The target is a DUF2175 domain-containing protein from Acidiplasma.

Target sequence: MEYNCYLCNKTIKTGEKFTFTKEGSVHLDCFISNKRKSLDEGRLEYLRTLSLILDYELTYLIQLLSLRTDDKESQELVRKRITAIEKESGETTNLIYNL

Starting nanobody, numbered sequentially along the chain: EVQVVESGGGLVQPGGSLRLSCAASGFDESFSYYTIGWYRQAPGNQHERVAIIDPNGRTYYPDSVKGRFTISRDNAKNTGYLQMNSLKSEDTAVYYCATAESLYAPDGEYYWGQGTQVTVSS

This is the structural model for those sequences.
Amino acid sequence: MEYNCYLCNKTIKTGEKFTFTKEGSVHLDCFISNKRKSLDEGRLEYLRTLSLILDYELTYLIQLLSLRTDDKESQELVRKRITAIEKESGETTNLIYNL
Amino acid sequence: EVQVVESGGGLVQPGGSLRLSCAASGFDESFSYYTIGWYRQAPGNQHERVAIIDPNGRTYYPDSVKGRFTISRDNAKNTGYLQMNSLKSEDTAVYYCATAESLYAPDGEYYWGQGTQVTVSS
Repeated sequence: MEYNCYLCNKTIKTGEKFTFTKEGSVHLDCFISNKRKSLDEGRLEYLRTLSLILDYELTYLIQLLSLRTDDKESQELVRKRITAIEKESGETTNLIYNL
Repeated sequence: EVQVVESGGGLVQPGGSLRLSCAASGFDESFSYYTIGWYRQAPGNQHERVAIIDPNGRTYYPDSVKGRFTISRDNAKNTGYLQMNSLKSEDTAVYYCATAESLYAPDGEYYWGQGTQVTVSS
């Protein structure tokens, strides 16, 4: 299954950073660039901070999804951490979206 | 092995409503960790994603169904739901439920059901 970025209309490829808003899937870079265009200069540092946090959260999420283990206890921990970081990245995404 | 079974499809008039169910089983761990998606395929078309709900309850819809379709989940019953309102003839398709470990794993392992037919016709 392929996701398309709702801003650039290109396919989101494996390994590319992306997030979800109520408008659909979107490349991280497209999402930030688009928000920057409409944002007051006084809010730009806040956007920069949120974008770095989201970048780190998505990077961590990608690493967790790549983690392989045969141990059931470890598998459960990894899935709990995936769920937790998905929540955090969603909250960060919403903060950016509503700027 | 994780398995999903769709139900609730049928024939309905334009403007009508249907509620689809996705019964999931075979998890080694809680269903609450899984993302649930609904997809549809009309003859001659590729699959279209129509709703997703992640483990945190966040939902995503394409413009074609936004405001008309609502996805929900009942983790205690290992079941996802798709409420379809204001149905149109272009909603006619086979509807598939799918589950995955994460919304962020588009190439990841998805567990698909066999599909349920929805037909919107007068």

Every structure and binding effect described here is computed, and none of the binders has been made or tested.

The first step swaps the binder's Tyr33 to Lys in CDR1 and Glu101 to Tyr in CDR3, and ranks lower than the starting design. Tyr33 originally rests against target Lys80, while Glu101 forms a salt bridge with target Arg79. The variant cannot be placed reliably, but repulsion between lysines and the missing bridge are plausible costs.

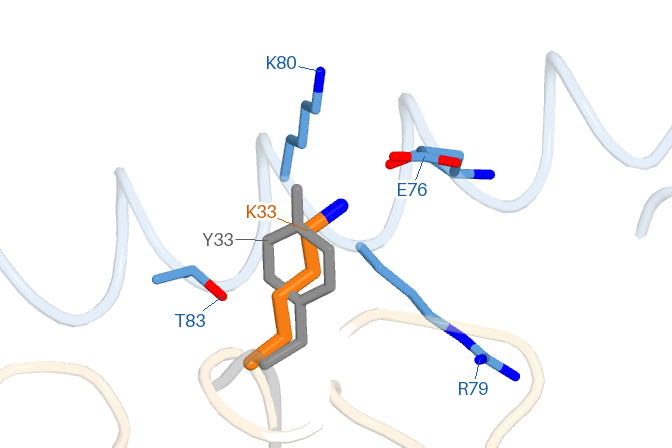
Tyr33 to Lys, overlaid on the earlier pose near target Arg79 and Lys80, with the old side chain gray, the new one orange and target residues blue. These views use one predicted model apiece and draw its polar contacts as dashes; the text goes by what most predictions agree on, which may be fewer bonds.

Swapping Asn56 to Leu in CDR2 and Leu103 to Tyr in CDR3 is predicted to diminish binding. Asn56 hydrogen-bonds to the backbone of target Thr83, which leucine's side chain cannot do, and Leu103 lies against target Phe20, where tyrosine may be too bulky. The new geometry is uncertain.

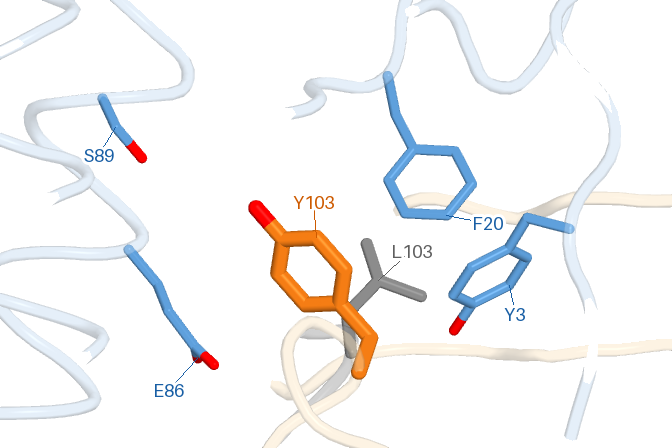
Leu103 to Tyr beside target Tyr3, Phe20 and Glu86.

Leu103 to Ile ranks higher and gives the best design so far. Both residues touch target Phe20 and hydrogen-bond through their backbone to target Tyr3. The binder's Glu101 and Ala105 gain contact with target Leu65, and Glu101 adds a salt bridge to target Arg68. Isoleucine branches closer to the backbone, which may seat the loop better.

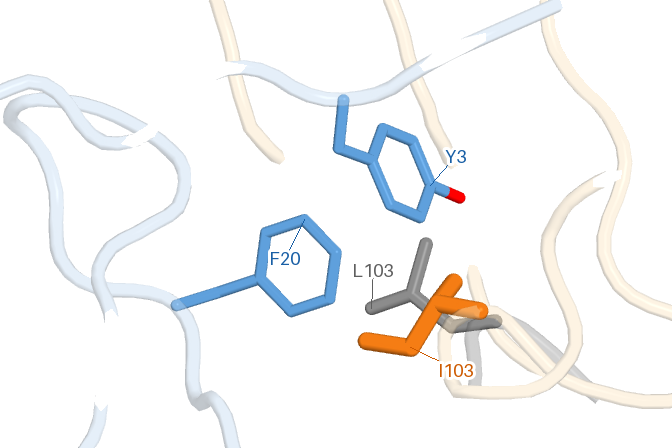
Leu103 to Ile with target Tyr3 and Phe20.

The CDR3 swaps Pro106 to Val and Asp107 to Arg rank lower. Valine keeps proline's contacts with target Tyr3 and Phe18, arginine only grazes target Thr14, and the binder's Ala105 leaves target Leu65. Lost rigidity or the reversed charge could unsettle the loop.

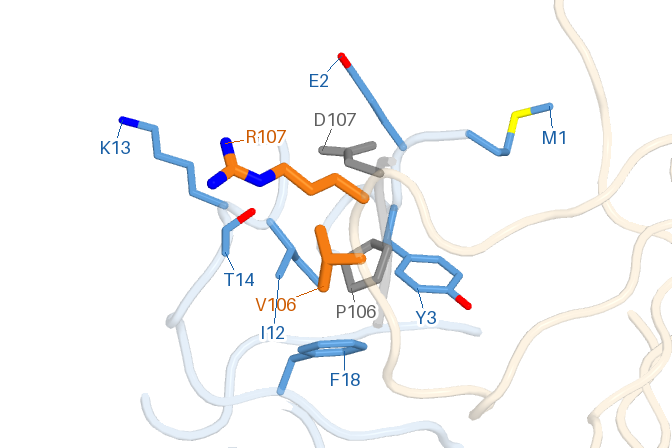
Pro106 to Val and Asp107 to Arg near target Tyr3, Thr14 and Phe18.

Tyr33 to Trp is predicted to diminish binding. Tyrosine lies along Glu76, Arg79 and Lys80 of a target helix, whereas tryptophan keeps only the basic partners, and the binder's Glu101 loses target Leu65. The larger ring seems to fit less well.

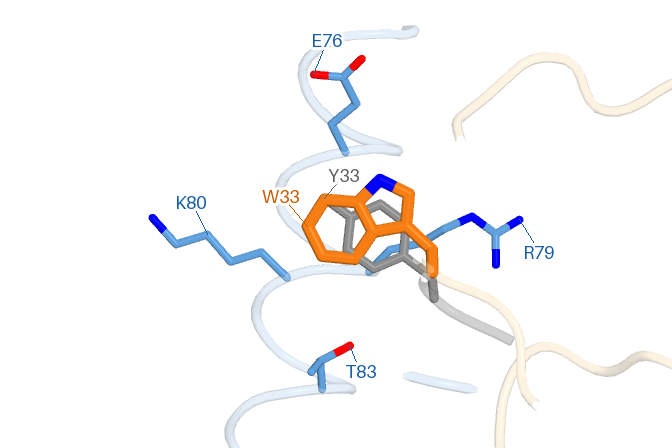
Tyr33 to Trp against target Glu76, Arg79 and Lys80.

A step combining Arg58 to Gly and Tyr60 to Arg in CDR2 ranks far lower. Beforehand, Arg58 hydrogen-bonds to the backbone of target Glu86 and the binder's Tyr60 meets target Phe20. No dependable complex emerges, perhaps because the pair removes a polar anchor and replaces a ring with a charge.

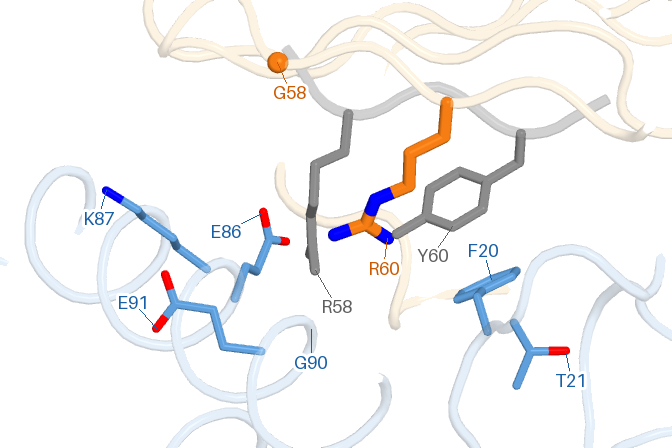
Arg58 to Gly and Tyr60 to Arg near target Phe20, Glu86 and Gly90.

Asn56 to Lys is predicted to diminish binding sharply. The asparagine bonds to the backbone of target Thr83 and leans on target Lys87. The variant's placement is unresolved, but lysine may be too long for that bond and repelled by Lys87.

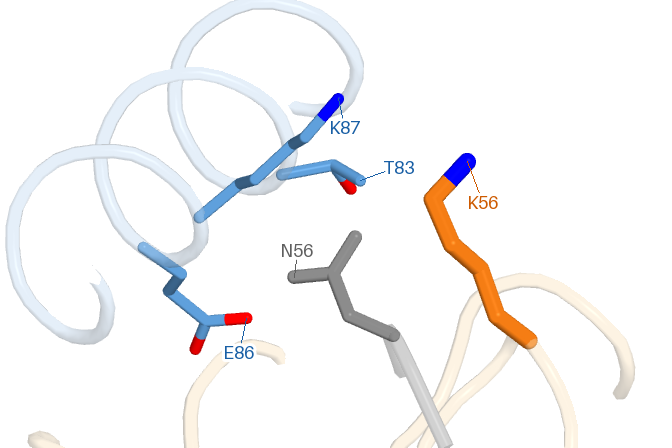
Asn56 to Lys beside target Thr83, Glu86 and Lys87.

Together, Tyr33 to Gln and Ser102 to Asp rank far lower. Ser102, in CDR3, hydrogen-bonds to target Glu86, so aspartate would set one acid against another. Glutamine also gives up the ring covering the target helix. Without a trustworthy structure, both explanations remain tentative.

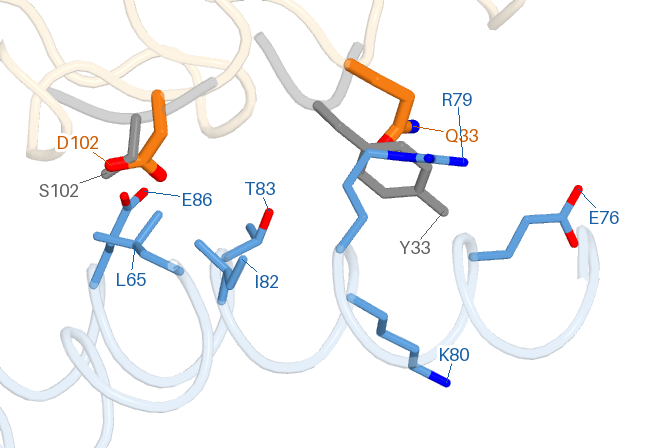
Tyr33 to Gln and Ser102 to Asp with target Leu65, Arg79, Lys80 and Glu86.

Glu109 to Gln in CDR3 leaves the ranking essentially unchanged and is not kept. Neither side chain contacts the target consistently, which probably explains why the charge matters little.

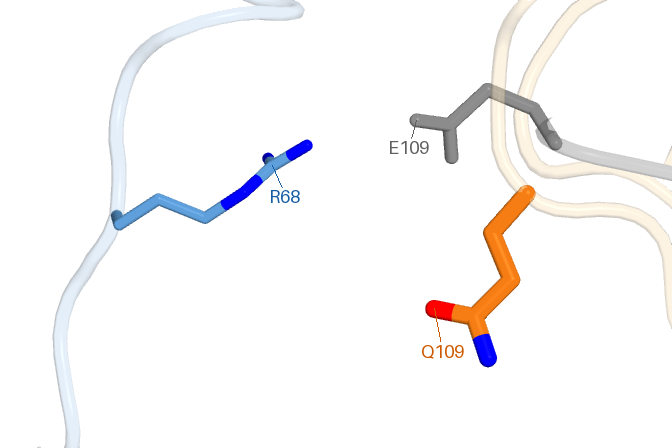
Glu109 to Gln, shown with target Arg68.

Ser102 to Thr ranks lower. Threonine preserves serine's contacts with target Leu65 and Glu86, but the binder's Tyr33 loses target Arg79, and its Glu101 loses target Leu65 and Arg68. The extra methyl group may displace the loop.

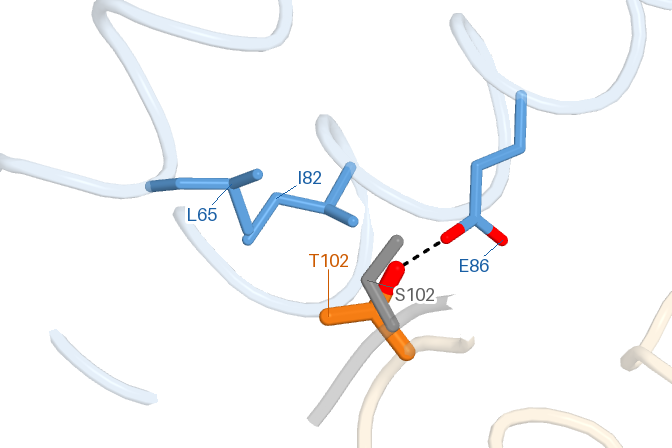
Ser102 to Thr among target Leu65, Ile82 and Glu86.

On its own, Arg58 to Gly is predicted to diminish binding. Glycine forfeits the bond to the backbone of target Glu86 and the contact with target Gly90. The drop is smaller than with Tyr60 to Arg included, suggesting that swap carries a cost too.

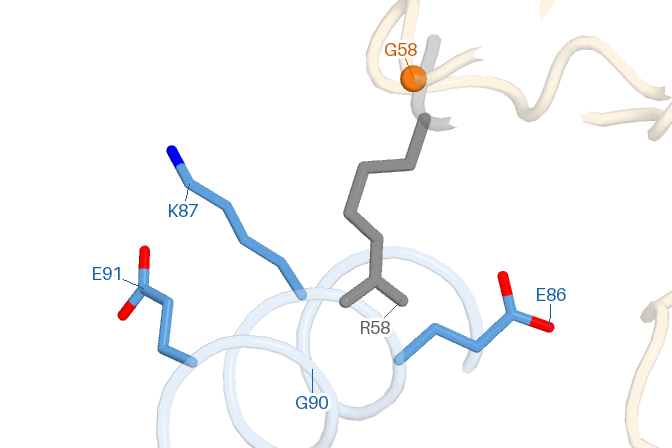
Arg58 to Gly near target Glu86, Lys87 and Gly90.

With Glu101 to Arg and Asp107 to Gly, the design ranks lower. Glu101 forms salt bridges with target Arg68 and Arg79, whereas arginine bonds to the backbone of target Leu65 but brings a like charge near Arg68. The binder shifts, and its Glu29 loses a salt bridge to target Arg79. Position 107 hardly reaches the target either way, so charge reversal is the likelier, though unproven, cause.

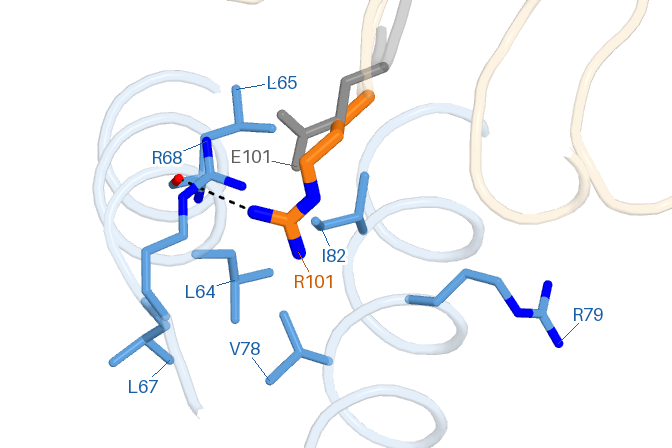
Glu101 to Arg among target Leu65, Arg68 and Arg79.

Swapping Tyr104 to Gln and Asp107 to Ile is predicted to diminish binding greatly. Tyr104, in CDR3, nestles among target Phe18, Phe20, Leu58, Leu61 and Glu86. A smaller, polar glutamine probably fills this mostly hydrophobic site poorly, although the variant has no reliable structure and Ile107 may contribute.

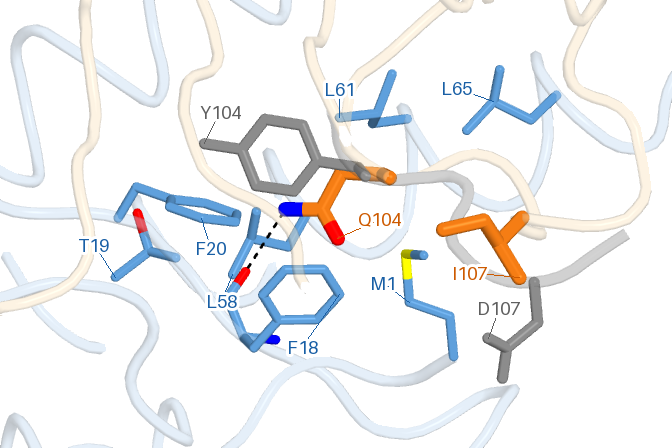
Tyr104 to Gln and Asp107 to Ile with target Met1, Phe18, Phe20, Leu58 and Leu61.

Pairing Tyr60 to Phe with the CDR3 swap Gly108 to Asp is predicted to boost binding, and both join the best design so far. Phenylalanine maintains the aromatic contact with target Phe20. Asp108 finds no lasting partner, but its neighbor Asp107 now touches target Met1 and bonds to its backbone. Other contacts lapse, including the bridge to target Arg68, and neither swap can be credited alone.

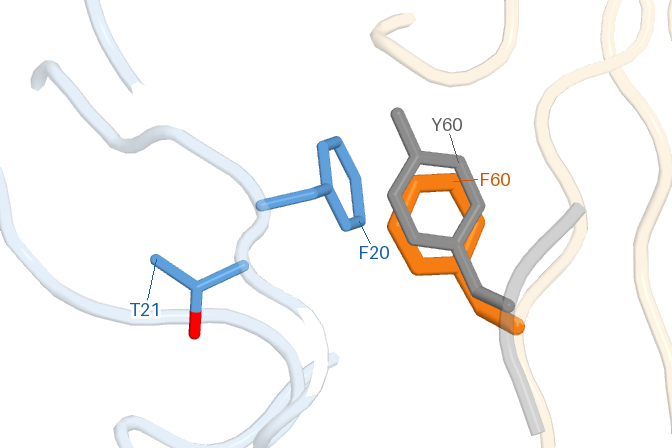
Tyr60 to Phe beside target Phe20 and Thr21.

Ile103 to Leu with Tyr110 to Lys ranks lower. Leucine keeps isoleucine's contacts, while lysine loses a faint CDR3 contact with target Tyr3. These changes explain little, though the result agrees with the earlier preference for isoleucine.

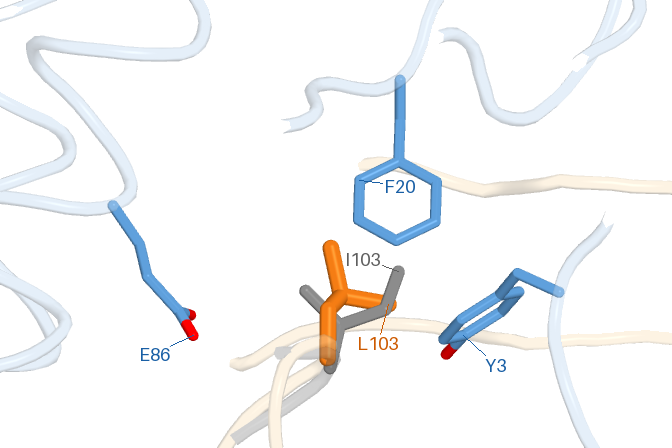
Ile103 to Leu with target Tyr3, Phe20 and Glu86.

In CDR1, Glu29 to Ser ranks higher and is carried forward. Glutamate rests against target Arg79, whereas serine only brushes it and target Glu76. No stronger contact explains the gain, but removing a negative charge near Glu76 may help.

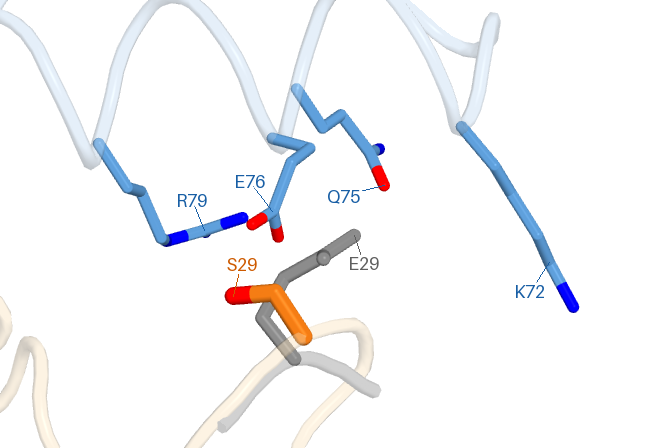
Glu29 to Ser near target Glu76 and Arg79.

Pro55 to Ala in CDR2 and Ala105 to Leu in CDR3 are together predicted to boost binding, and both are kept. Ala55 retains proline's contact with target Thr83, while Leu105 settles against target Leu65, which alanine scarcely reaches. The binder's Phe60 also gains target Thr21. Fuller packing may outweigh hydrogen bonds lost elsewhere, but each swap's share is unknown.

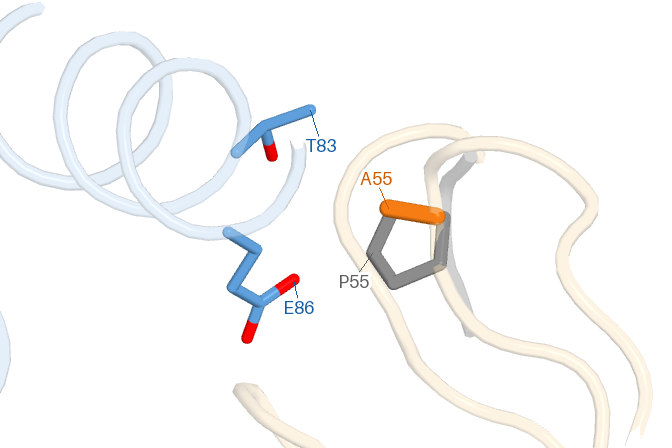
Pro55 to Ala beside target Thr83 and Glu86.

Asn56 to Ile ranks lower. Isoleucine still touches target Lys87 but cannot bond to the backbone of target Thr83, and the binder's Ala55 and Phe60 also shed contacts. Hydrophobic bulk appears a poor substitute for that bond.

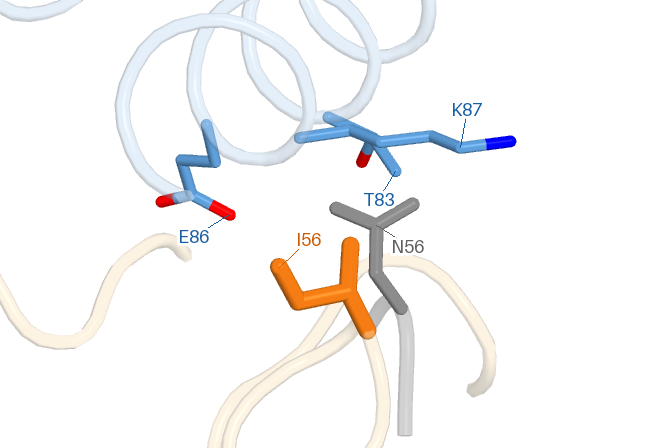
Asn56 to Ile near target Thr83 and Lys87.

Combining Tyr33 to Arg and Asn56 to Asp ranks far lower. Arginine replaces tyrosine's hydrogen bond to target Glu76 with a salt bridge, but sits near the positive charge of target Lys80. Aspartate, lacking asparagine's amide donor, loses the bond to target Thr83. Either change could contribute.

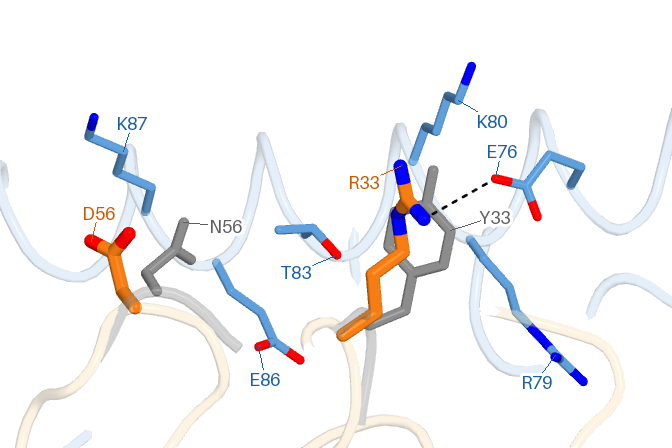
Tyr33 to Arg and Asn56 to Asp with target Glu76, Lys80, Thr83 and Lys87.

The best design overall ranks far higher than the start and has a confidently predicted interface. It carries Glu29 to Ser, Pro55 to Ala, Tyr60 to Phe, Leu103 to Ile, Ala105 to Leu and Gly108 to Asp.

Final sequence: EVQVVESGGGLVQPGGSLRLSCAASGFDSSFSYYTIGWYRQAPGNQHERVAIIDANGRTFYPDSVKGRFTISRDNAKNTGYLQMNSLKSEDTAVYYCATAESIYLPDDEYYWGQGTQVTVSS

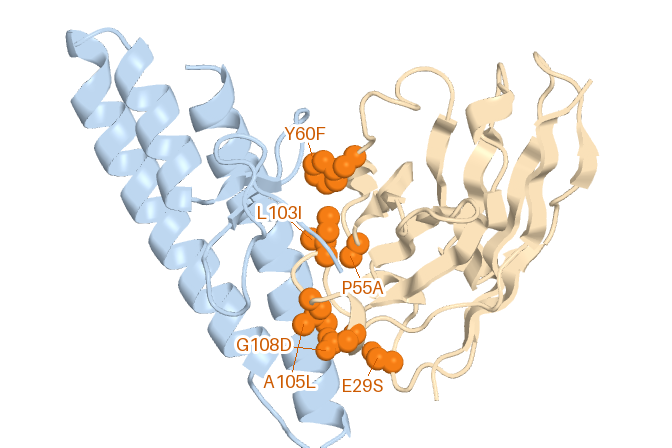
The final complex, with the target pale blue, the binder pale orange and side chains that differ from the start as orange spheres.

The predictions favor a binder that covers the target's hydrophobic patch of Phe18, Phe20, Leu58, Leu61 and Leu65, using aromatic rings at binder positions 60 and 104, isoleucine at 103 and probably leucine at 105. Around it they favor specific polar partners on the binder: Ser102 and Arg58 for target Glu86, Asn56 for the backbone of target Thr83, and Glu101 for target Arg79. Near target Glu76, they prefer tyrosine at binder position 33 and a small, neutral serine at 29. They disfavor enlarging the binder's Tyr33 or Ser102, replacing its Asn56, stripping the side chain from its Arg58, and placing positive charges beside target Arg68, Lys80 or Lys87.